# Fitting a nanobody to a DUF6922 protein

The surface this nanobody covers is an exposed loop, carrying a tryptophan and an aspartate, together with the helices beside it. It belongs to a DUF6922 domain-containing protein from unclassified Spirochaetota. All structures and binding outcomes here come from computation, not measurement.

Target sequence: MLYNFSMDSWINNLSPELFWDVLQSEINPEKHERWLVERVLQRGRWEDWLLVRANYGKNRLRNLSPQLKLDPKAENFLKIYCGT

Starting nanobody: QVQLQESGGGLVQAGGSLTLSCAVSGLSISTTNIGWFRQAPGKEREFVAAIRYSGGTTYYTDSVKGRFTISRDNAKNTVFLQMNSLKPEDTAVYYCAAPRVPNRPSDPPYDEGGYWGQGTQVTVSS

Folding the sequences together gives this model.
């Protein structure tokens, strides 16, 4: 089993430096969805975004979007992705 | 009042070395994580390295792995960034930072509500 799948959590496949200030093992994608999406959009690699996209999906990200505090670049990216 | 003060920047030839220091007052580094970030002209600030207060776990961005080493001295309340094999692309202002709330997601995110130093210039000539 590859490291990325040893715990059955896609969070463990994200770039570890995204979690320098928190305990990565304590991040729950349901509980911390706003924090996680903000962090990935503002400081993640393309591969990190692909994981977020695959695991949340467009409808969930669209519903979440109004609650996010994003810099202008990340905000515009997500607006384009989500449409309207 | 929490203050972070970077020092040790300067001019250095490619292949050279520098040691940056982040002196912290107003909080103990034995109870908070410390990160290093850098900002080159015309670029967004980017993560470089970090050290956790518990267990000593370190993080590095890929471009500096094997060349930079982060360490700390709890007695001096200071975190260090040893930079070896410097390249012109390492030229930037280097900042140290501490999260307002250790080990928990911030609201707002850490980089919006954390503590930052004033920065120290590192210039690497080719």
């Amino acid at each position: 089993m590859l490291y990325n799948f040893s715990m059955d959590s896609w969070i463990n496949n994200l770039s570890p430096e995204l979690f320098w200030d928190v305990l990565q093992s304590e991040i729950n994608p349901e509980k911390h969805e706003r924090w996680l999406v903000e962090r990935v959009l503002q400081r993640g690699r393309w591969e990190d975004w692909l994981l977020v996209r695959a695991n949340y999906g467009k409808n969930r990200l669209r519903n979440l979007s109004p609650q996010l505090k994003l810099d202008p670049k990340a905000e515009n990216f997500l607006k384009i992705y989500c449409g309207t | 009042q929490v203050q972070l003060q970077e020092s040790g920047g300067g001019l250095v030839q490619a292949g050279g070395s520098l040691t940056l220091s982040c002196a912290v007052s107003g909080l103990s580094i034995s109870t908070t994580n410390i990160g290093w970030f850098r900002q080159a002209p015309g670029k967004e600030r980017e993560f470089v390295a970090a050290i956790r207060y518990s267990g000593g776990t370190t993080y590095y961005t890929d471009s500096v792995k094997g060349r930079f080493t982060i360490s700390r001295d709890n007695a001096k309340n200071t975190v260090f960034l040893q930079m070896n094999s410097l390249k012109p692309e390492d030229t930037a202002v280097y900042y140290c930072a501490a999260p307002r709330v250790p080990n928990r997601p911030s609201d707002p995110p850490y980089d919006e509500g954390g503590y930052w130093g004033q920065g120290t210039q590192v210039t690497v000539s080719s």

Numbering runs sequentially along each chain, without an antibody scheme. At the start, binder residues Asn33, Phe37, Phe47, Ala50, Tyr59 and Pro99 surround target Trp20, while CDR3 reaches toward target His32 and Trp35. Each candidate makes replacements in the incumbent, the best nanobody so far.

## Around the target's tryptophan

The first candidate combines p.Pro99Gly and p.Pro108Leu in CDR3. Pro99 rests against target Trp20 and Asp21, while Pro108 has no lasting contact. Predicted affinity falls sharply, and no reliable complex emerges. Glycine may cost both packing and loop stiffness, though the two effects of this pairing cannot be separated.

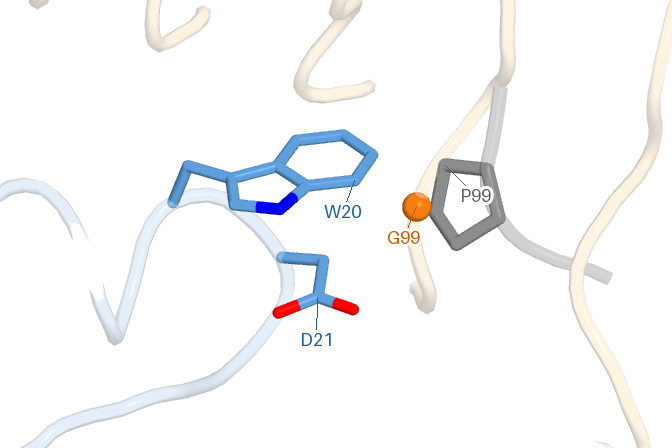
The p.Pro99Gly site, with the old side chain gray, the new residue orange, and target Trp20 and Asp21 blue. Only one of the repeated predictions is pictured each time, with dashes for its possible hydrogen bonds; some don't hold up in repeat predictions, and the text doesn't count them.

Next come p.Ile34Leu in CDR1 and p.Tyr59Pro in CDR2. Ile34 grazes target Trp20, and Tyr59 lies against target Pro16 and Trp20. The pair scores far below the incumbent, with no convincing placement. Proline removes an aromatic ring and a backbone NH, so it may disturb both packing and local structure.

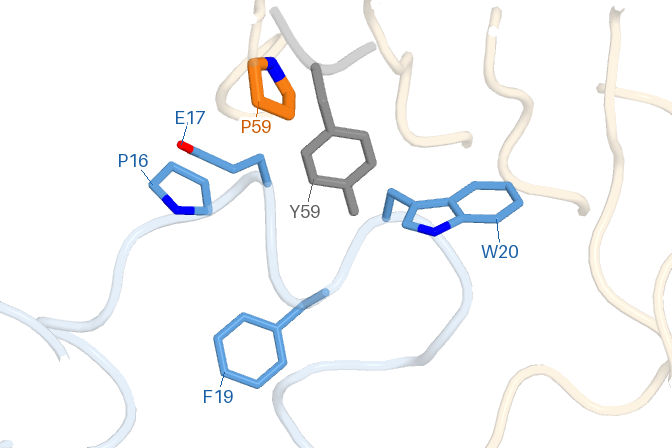
The p.Tyr59Pro site beside target Pro16 and Trp20.

With p.Tyr59Asn and p.Tyr110Glu, the binder exchanges that same ring and a CDR3 tyrosine resting on target Asp21. This is predicted to weaken binding. Asn59 only brushes target Pro16, as Glu110 does target Trp35. Binder Pro109 gains packing against target Arg34, but binder Asn33 stops packing against Trp20, and binder Arg52 loses its hydrogen bond to it. A looser hold on the tryptophan is a plausible cause.

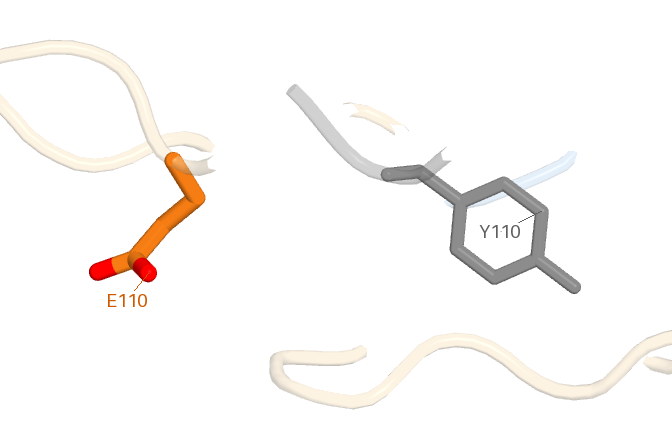
The p.Tyr110Glu site, with the old binder laid onto the new pose and no target residue near enough to draw.

In CDR3, p.Glu112Gly removes a side chain in faint contact with target Lys69. The candidate is inferior by the score. Gly112 makes no stable contact, and the backbone hydrogen bond between binder Asn103 and target Asp21 disappears, suggesting that added flexibility is felt elsewhere in the loop.

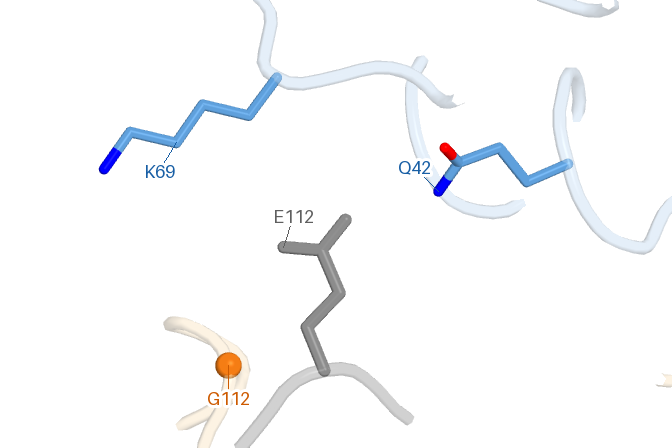
The p.Glu112Gly site near target Gln42 and Lys69.

Another candidate pairs p.Gly35Glu in CDR1 with p.Pro109Leu in CDR3. Gly35 just reaches target Trp20, and Pro109 has no regular partner. Predicted affinity drops steeply, leaving the binding geometry uncertain. There may be too little room for a charged side chain beside the tryptophan.

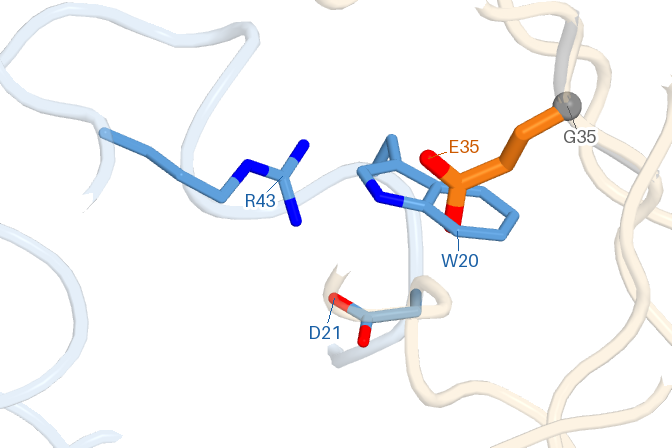
The p.Gly35Glu variant laid onto the earlier pose, with target Trp20, Asp21 and Arg43.

## CDR2 and its neighbours

On its own, p.Tyr59Arg puts a long, positive side chain in place of the ring covering target Pro16 and Trp20. It is expected to hurt badly, and no dependable pose is found. Flexible arginine probably cannot reproduce the ring's fit.

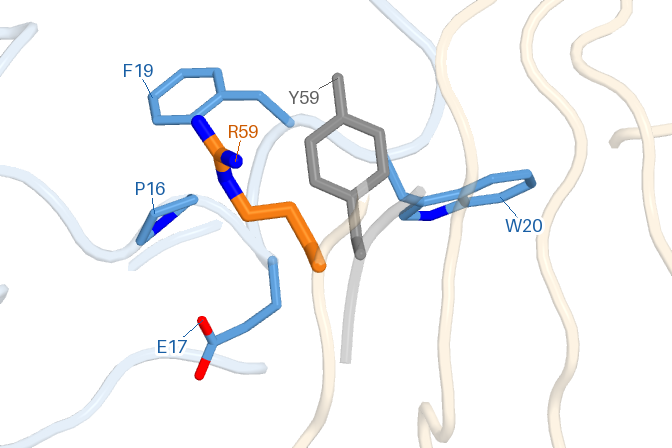
The p.Tyr59Arg site with target Pro16, Glu17, Phe19 and Trp20.

The pairing of p.Gly35Asp and p.Pro109Leu again alters the glycine skimming target Trp20 and the proline without a steady partner. It scores well below the incumbent and yields no trustworthy complex. Both acids at position 35 may crowd the tryptophan, but both come with Leu109, which could also be responsible.

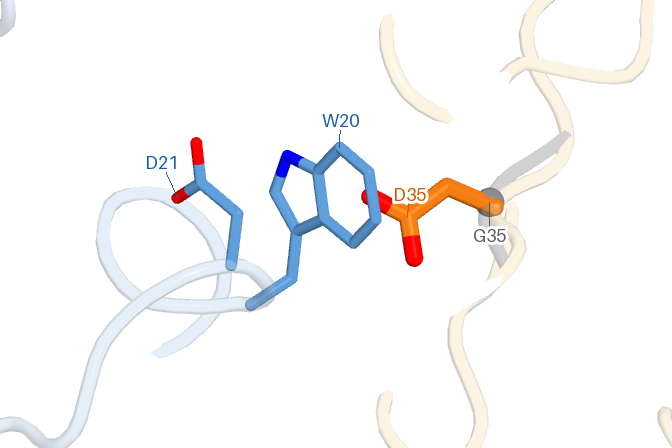
The p.Gly35Asp variant laid onto the earlier pose, with target Trp20 and Asp21.

Then p.Tyr59Asp joins p.Pro109Ile, changing the ring against target Pro16 and Trp20 and the same unengaged proline. Binding is predicted to weaken greatly, and the nanobody cannot be placed with confidence. Aspartate offers little packing surface and might be repelled by nearby target Glu17.

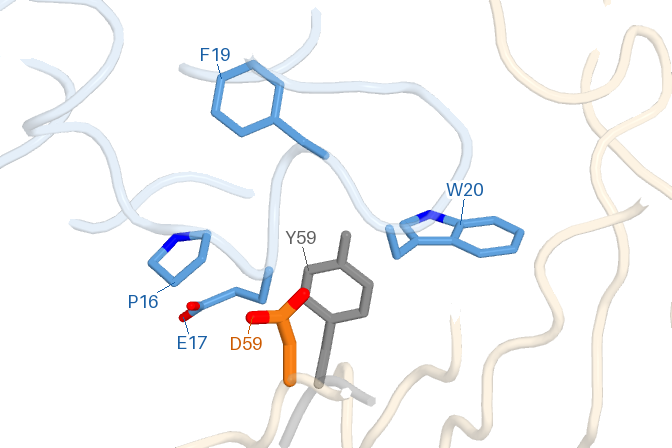
The p.Tyr59Asp site near target Pro16, Glu17 and Trp20.

The single replacement p.Tyr59Trp changes which aromatic side chain faces target Pro16 and Trp20. Predicted affinity falls a long way, with no credible pose. Aromatic character alone is evidently not enough, and the larger indole may not fit the space.

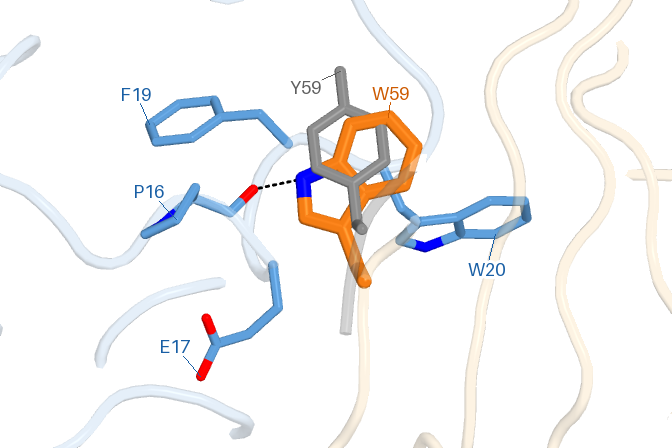
The p.Tyr59Trp site alongside target Pro16, Phe19 and Trp20.

Two arginines change in p.Arg52Gly and p.Arg104Ser. In CDR2, Arg52 hydrogen-bonds to the backbone of target Phe19, Trp20 and Val22, while Arg104 in CDR3 lightly touches target Asp21 and Val22. The result is far inferior by the score, and its placement is unresolved. Arginine's broad tip suits a cluster of backbone carbonyls, making the loss of Arg52 the likelier cause.

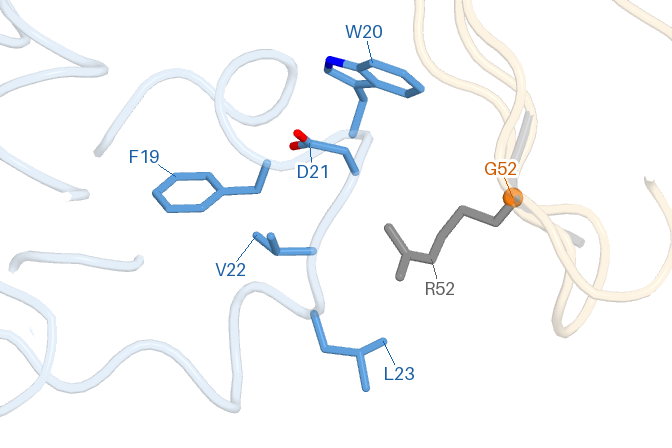
The p.Arg52Gly variant laid onto the earlier pose, with target Phe19 through Leu23.

Together, p.Ala50Gly and p.Pro99Tyr shrink one neighbour of target Trp20 and enlarge another, which also meets target Asp21. They are expected to hurt severely. No well-defined complex results, perhaps because glycine leaves a gap or tyrosine crowds the site.

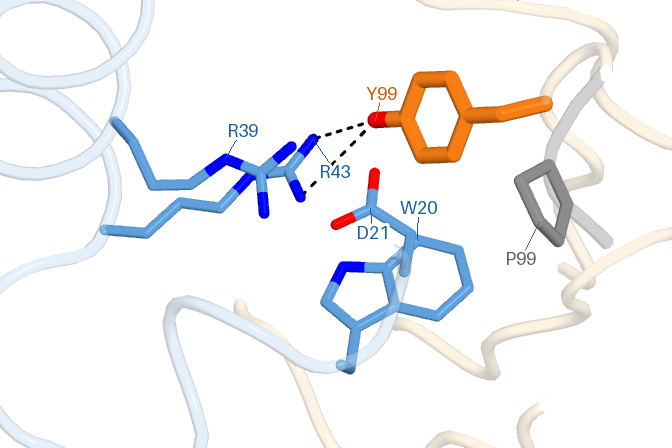
The p.Pro99Tyr site with target Trp20, Asp21, Arg39 and Arg43.

## CDR3 along the target's loop

The next candidate carries p.Asn103Asp and p.Pro109Ser. Asn103 shares a backbone hydrogen bond with target Asp21 and leans on target Leu23, while Pro109 has no persistent contact. Predicted affinity rises sharply, and both replacements enter the incumbent. Asp103 keeps the old contacts and adds a backbone-to-backbone bond with Leu23, and Ser109 grazes target Lys69. Because the new bond uses main-chain atoms, better loop alignment is a reasonable explanation, though either replacement could contribute.

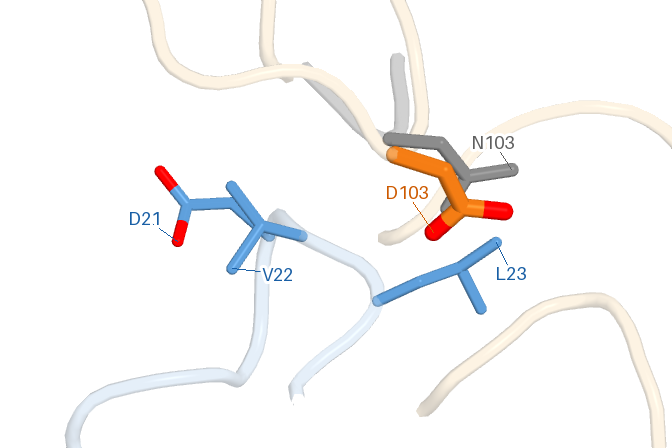
The p.Asn103Asp site beside target Asp21, Val22 and Leu23.

Now p.Asp103Ile puts a branched hydrophobic residue at the position bonded to the backbone of target Asp21 and Leu23. It scores far below the new incumbent. Ile103 merely skims target Asp21 and Val22, and binder Pro105 loses its packing with Val22, although binder Tyr110 picks up target Trp35. The side chain at 103 seems to influence whether the two backbones can pair.

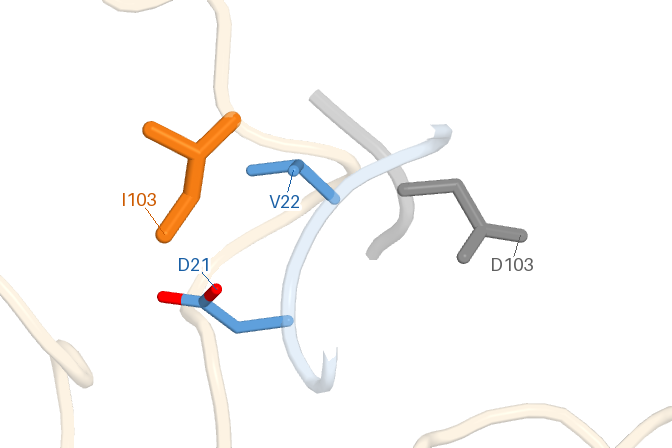
The p.Asp103Ile site near target Asp21 and Val22, with the old binder laid onto the new pose.

The replacements p.Tyr59Met and p.Pro105Arg involve separate patches. Tyr59 now covers target Pro16, Glu17 and Trp20, while Pro105 nestles among target Val22, Ile27, His32 and Trp35. They are predicted to weaken binding substantially. Met59 still meets Glu17 and Trp20, but Arg105 finds no stable partner and the pose shifts. Binder Asn33 loses its packing on Trp20, and binder Asp103 its bond to target Asp21. The largely hydrophobic patch probably suits compact proline better than charged arginine.

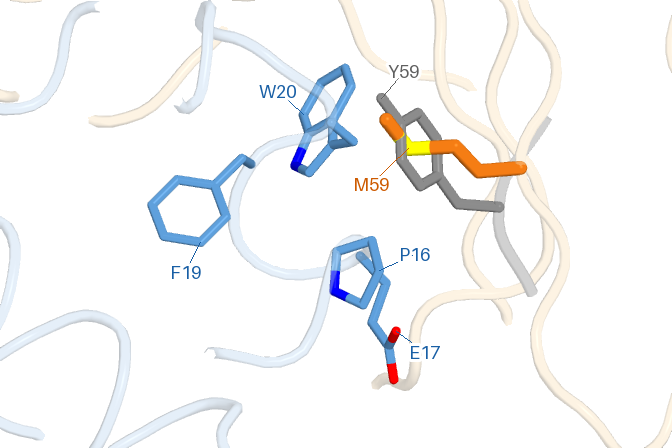
The p.Tyr59Met site with target Pro16, Glu17 and Trp20.

Both p.Ala50Ile and p.Ser109Tyr add bulk, where Ala50 sits against target Trp20 and Ser109 brushes target Lys69. Predicted affinity falls heavily, and no reliable arrangement appears. Isoleucine may intrude on the tryptophan's space, though the new tyrosine could also interfere.

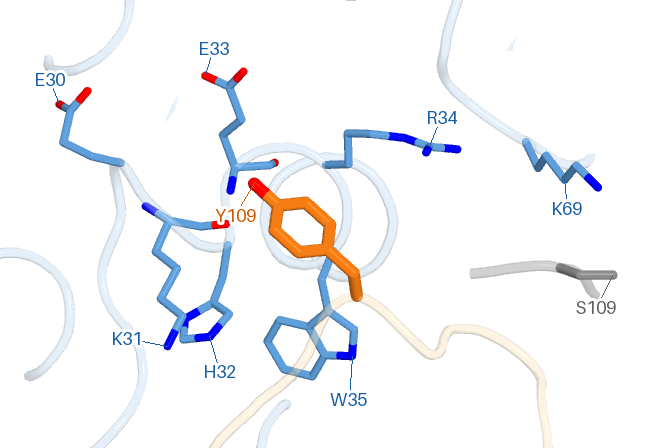
The p.Ser109Tyr variant laid onto the earlier pose, with target Glu30 through Trp35 and Lys69.

In p.Arg52Val with p.Pro105Phe, the outgoing arginine bonds to the backbone of target Phe19, Trp20 and Val22, and the proline contacts target Val22, Ile27, His32 and Trp35. This candidate scores far lower and has no convincing pose. Valine's side chain cannot donate hydrogen bonds, and phenylalanine may be too large for its patch.

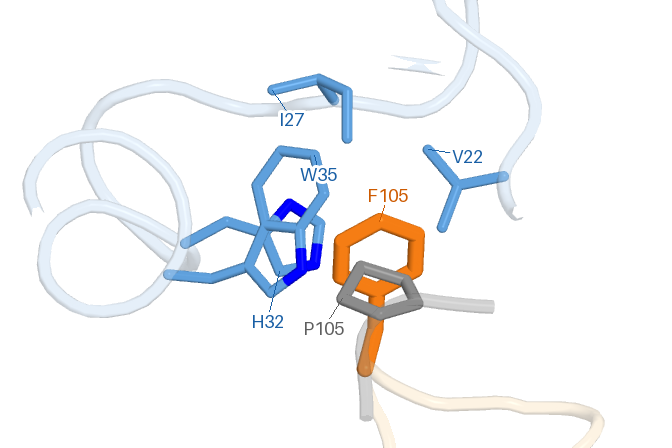
The p.Pro105Phe site among target Val22, Ile27, His32 and Trp35.

## CDR3 beside the target's charged residues

With p.Gly114Phe, an aromatic ring appears where glycine has no consistent target contact. It is predicted to strengthen binding and is carried forward. Phe114 settles against target Trp20 and Asp21, while binder Asn33 loses its hydrogen bond to the Trp20 backbone. The added packing apparently outweighs that loss.

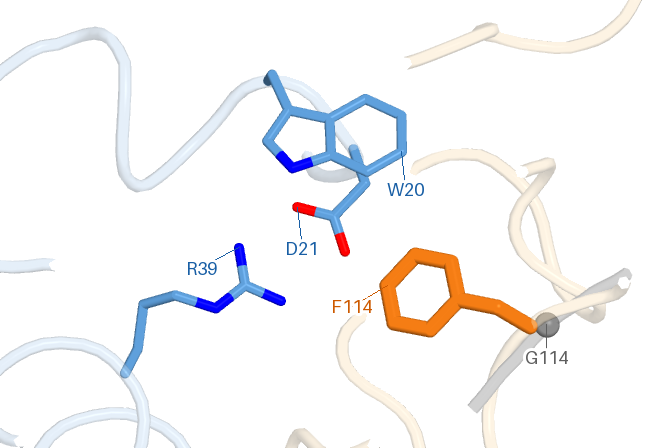
The p.Gly114Phe site beside target Trp20, Asp21 and Arg39.

Two acids arrive with p.Pro108Glu and p.Tyr110Asp. In the incumbent, Pro108 grazes target Glu38 and Tyr110 rests on target Lys69. Predicted affinity rises, and both are kept. Glu108 forms a salt bridge with Lys69, and Asp110 forms one with target Arg43. Binder Asp107 also gains backbone hydrogen bonds to target Arg34 and Lys69. Matching this basic surface with negative charge is the likely benefit, although neither replacement is tested alone.

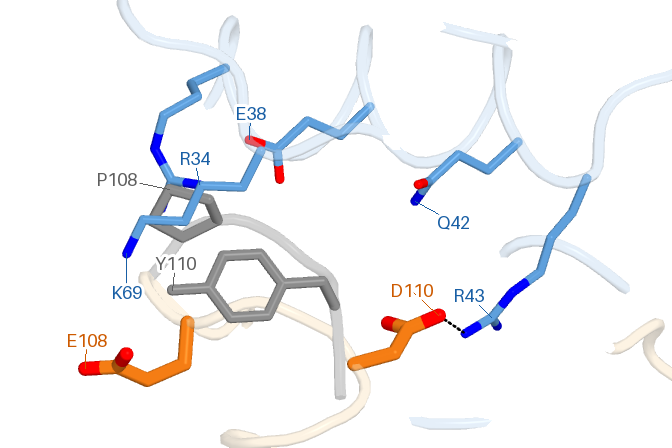
The p.Tyr110Asp and p.Pro108Glu sites with target Arg34, Glu38, Gln42, Arg43 and Lys69.

The combination of p.Ile34Met and p.Ser109Gly alters residues in light contact with target Trp20 and Lys69, respectively. Predicted affinity is essentially unchanged, so the incumbent stays. Met34 still skims Trp20, and Gly109 brushes target Glu38 and Lys69. Binder Asp110 gains a salt bridge with target Arg39 as binder Asp107 loses its backbone bond to target Arg34, and these changes may cancel.

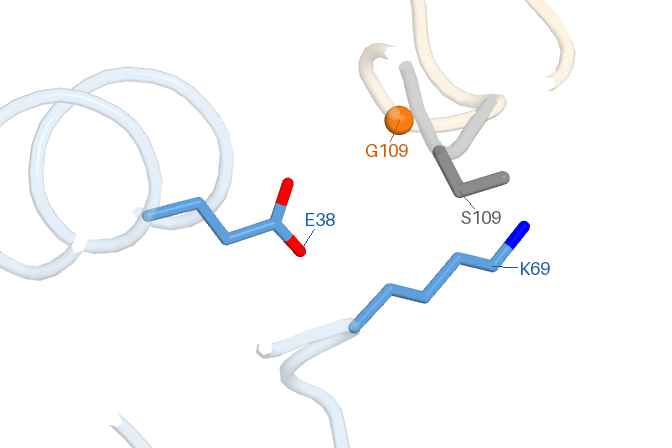
The p.Ser109Gly site near target Glu38 and Lys69.

## The whole interface

The best design carries p.Asn103Asp, p.Pro108Glu, p.Pro109Ser, p.Tyr110Asp and p.Gly114Phe, all in CDR3. It scores far above the starting nanobody, and its interface is predicted with confidence.

Final nanobody: QVQLQESGGGLVQAGGSLTLSCAVSGLSISTTNIGWFRQAPGKEREFVAAIRYSGGTTYYTDSVKGRFTISRDNAKNTVFLQMNSLKPEDTAVYYCAAPRVPDRPSDESDDEGFYWGQGTQVTVSS

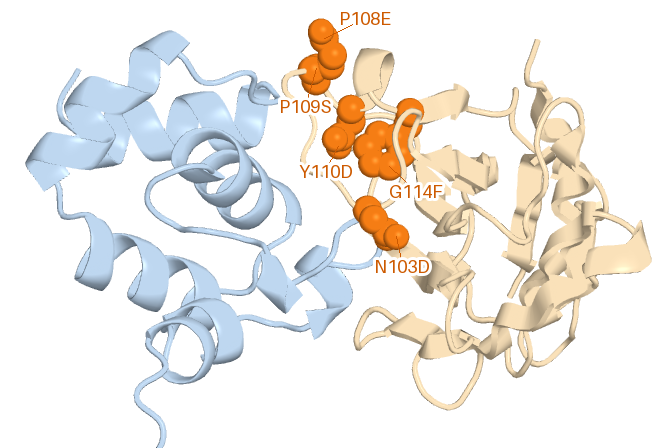
The final complex, with the target pale blue, the binder pale orange, and side chains that differ from the start as orange spheres.

The predictions favor a close-fitting enclosure for target Trp20. The binder builds it from Asn33, framework Phe37 and Phe47, small Ala50, Tyr59, Pro99 and the added Phe114. Single replacements support tyrosine at 59 and phenylalanine at 114, whereas the case for keeping Gly35, Ala50 and Pro99 rests on paired changes.

Along the target's loop, they favor binder Arg52 as a hydrogen-bond donor, Asp103 for backbone pairing with target Asp21 and Leu23, and compact Pro105 against the hydrophobic patch. Farther along CDR3, acids at 107, 108 and 110 complement target Arg34, Lys69 and Arg43.

The computed results argue against bulk or charge at binder positions 35 and 105, resizing Ala50, giving up Arg52 or Tyr59, isoleucine at 103, and glycine at 99 or 112.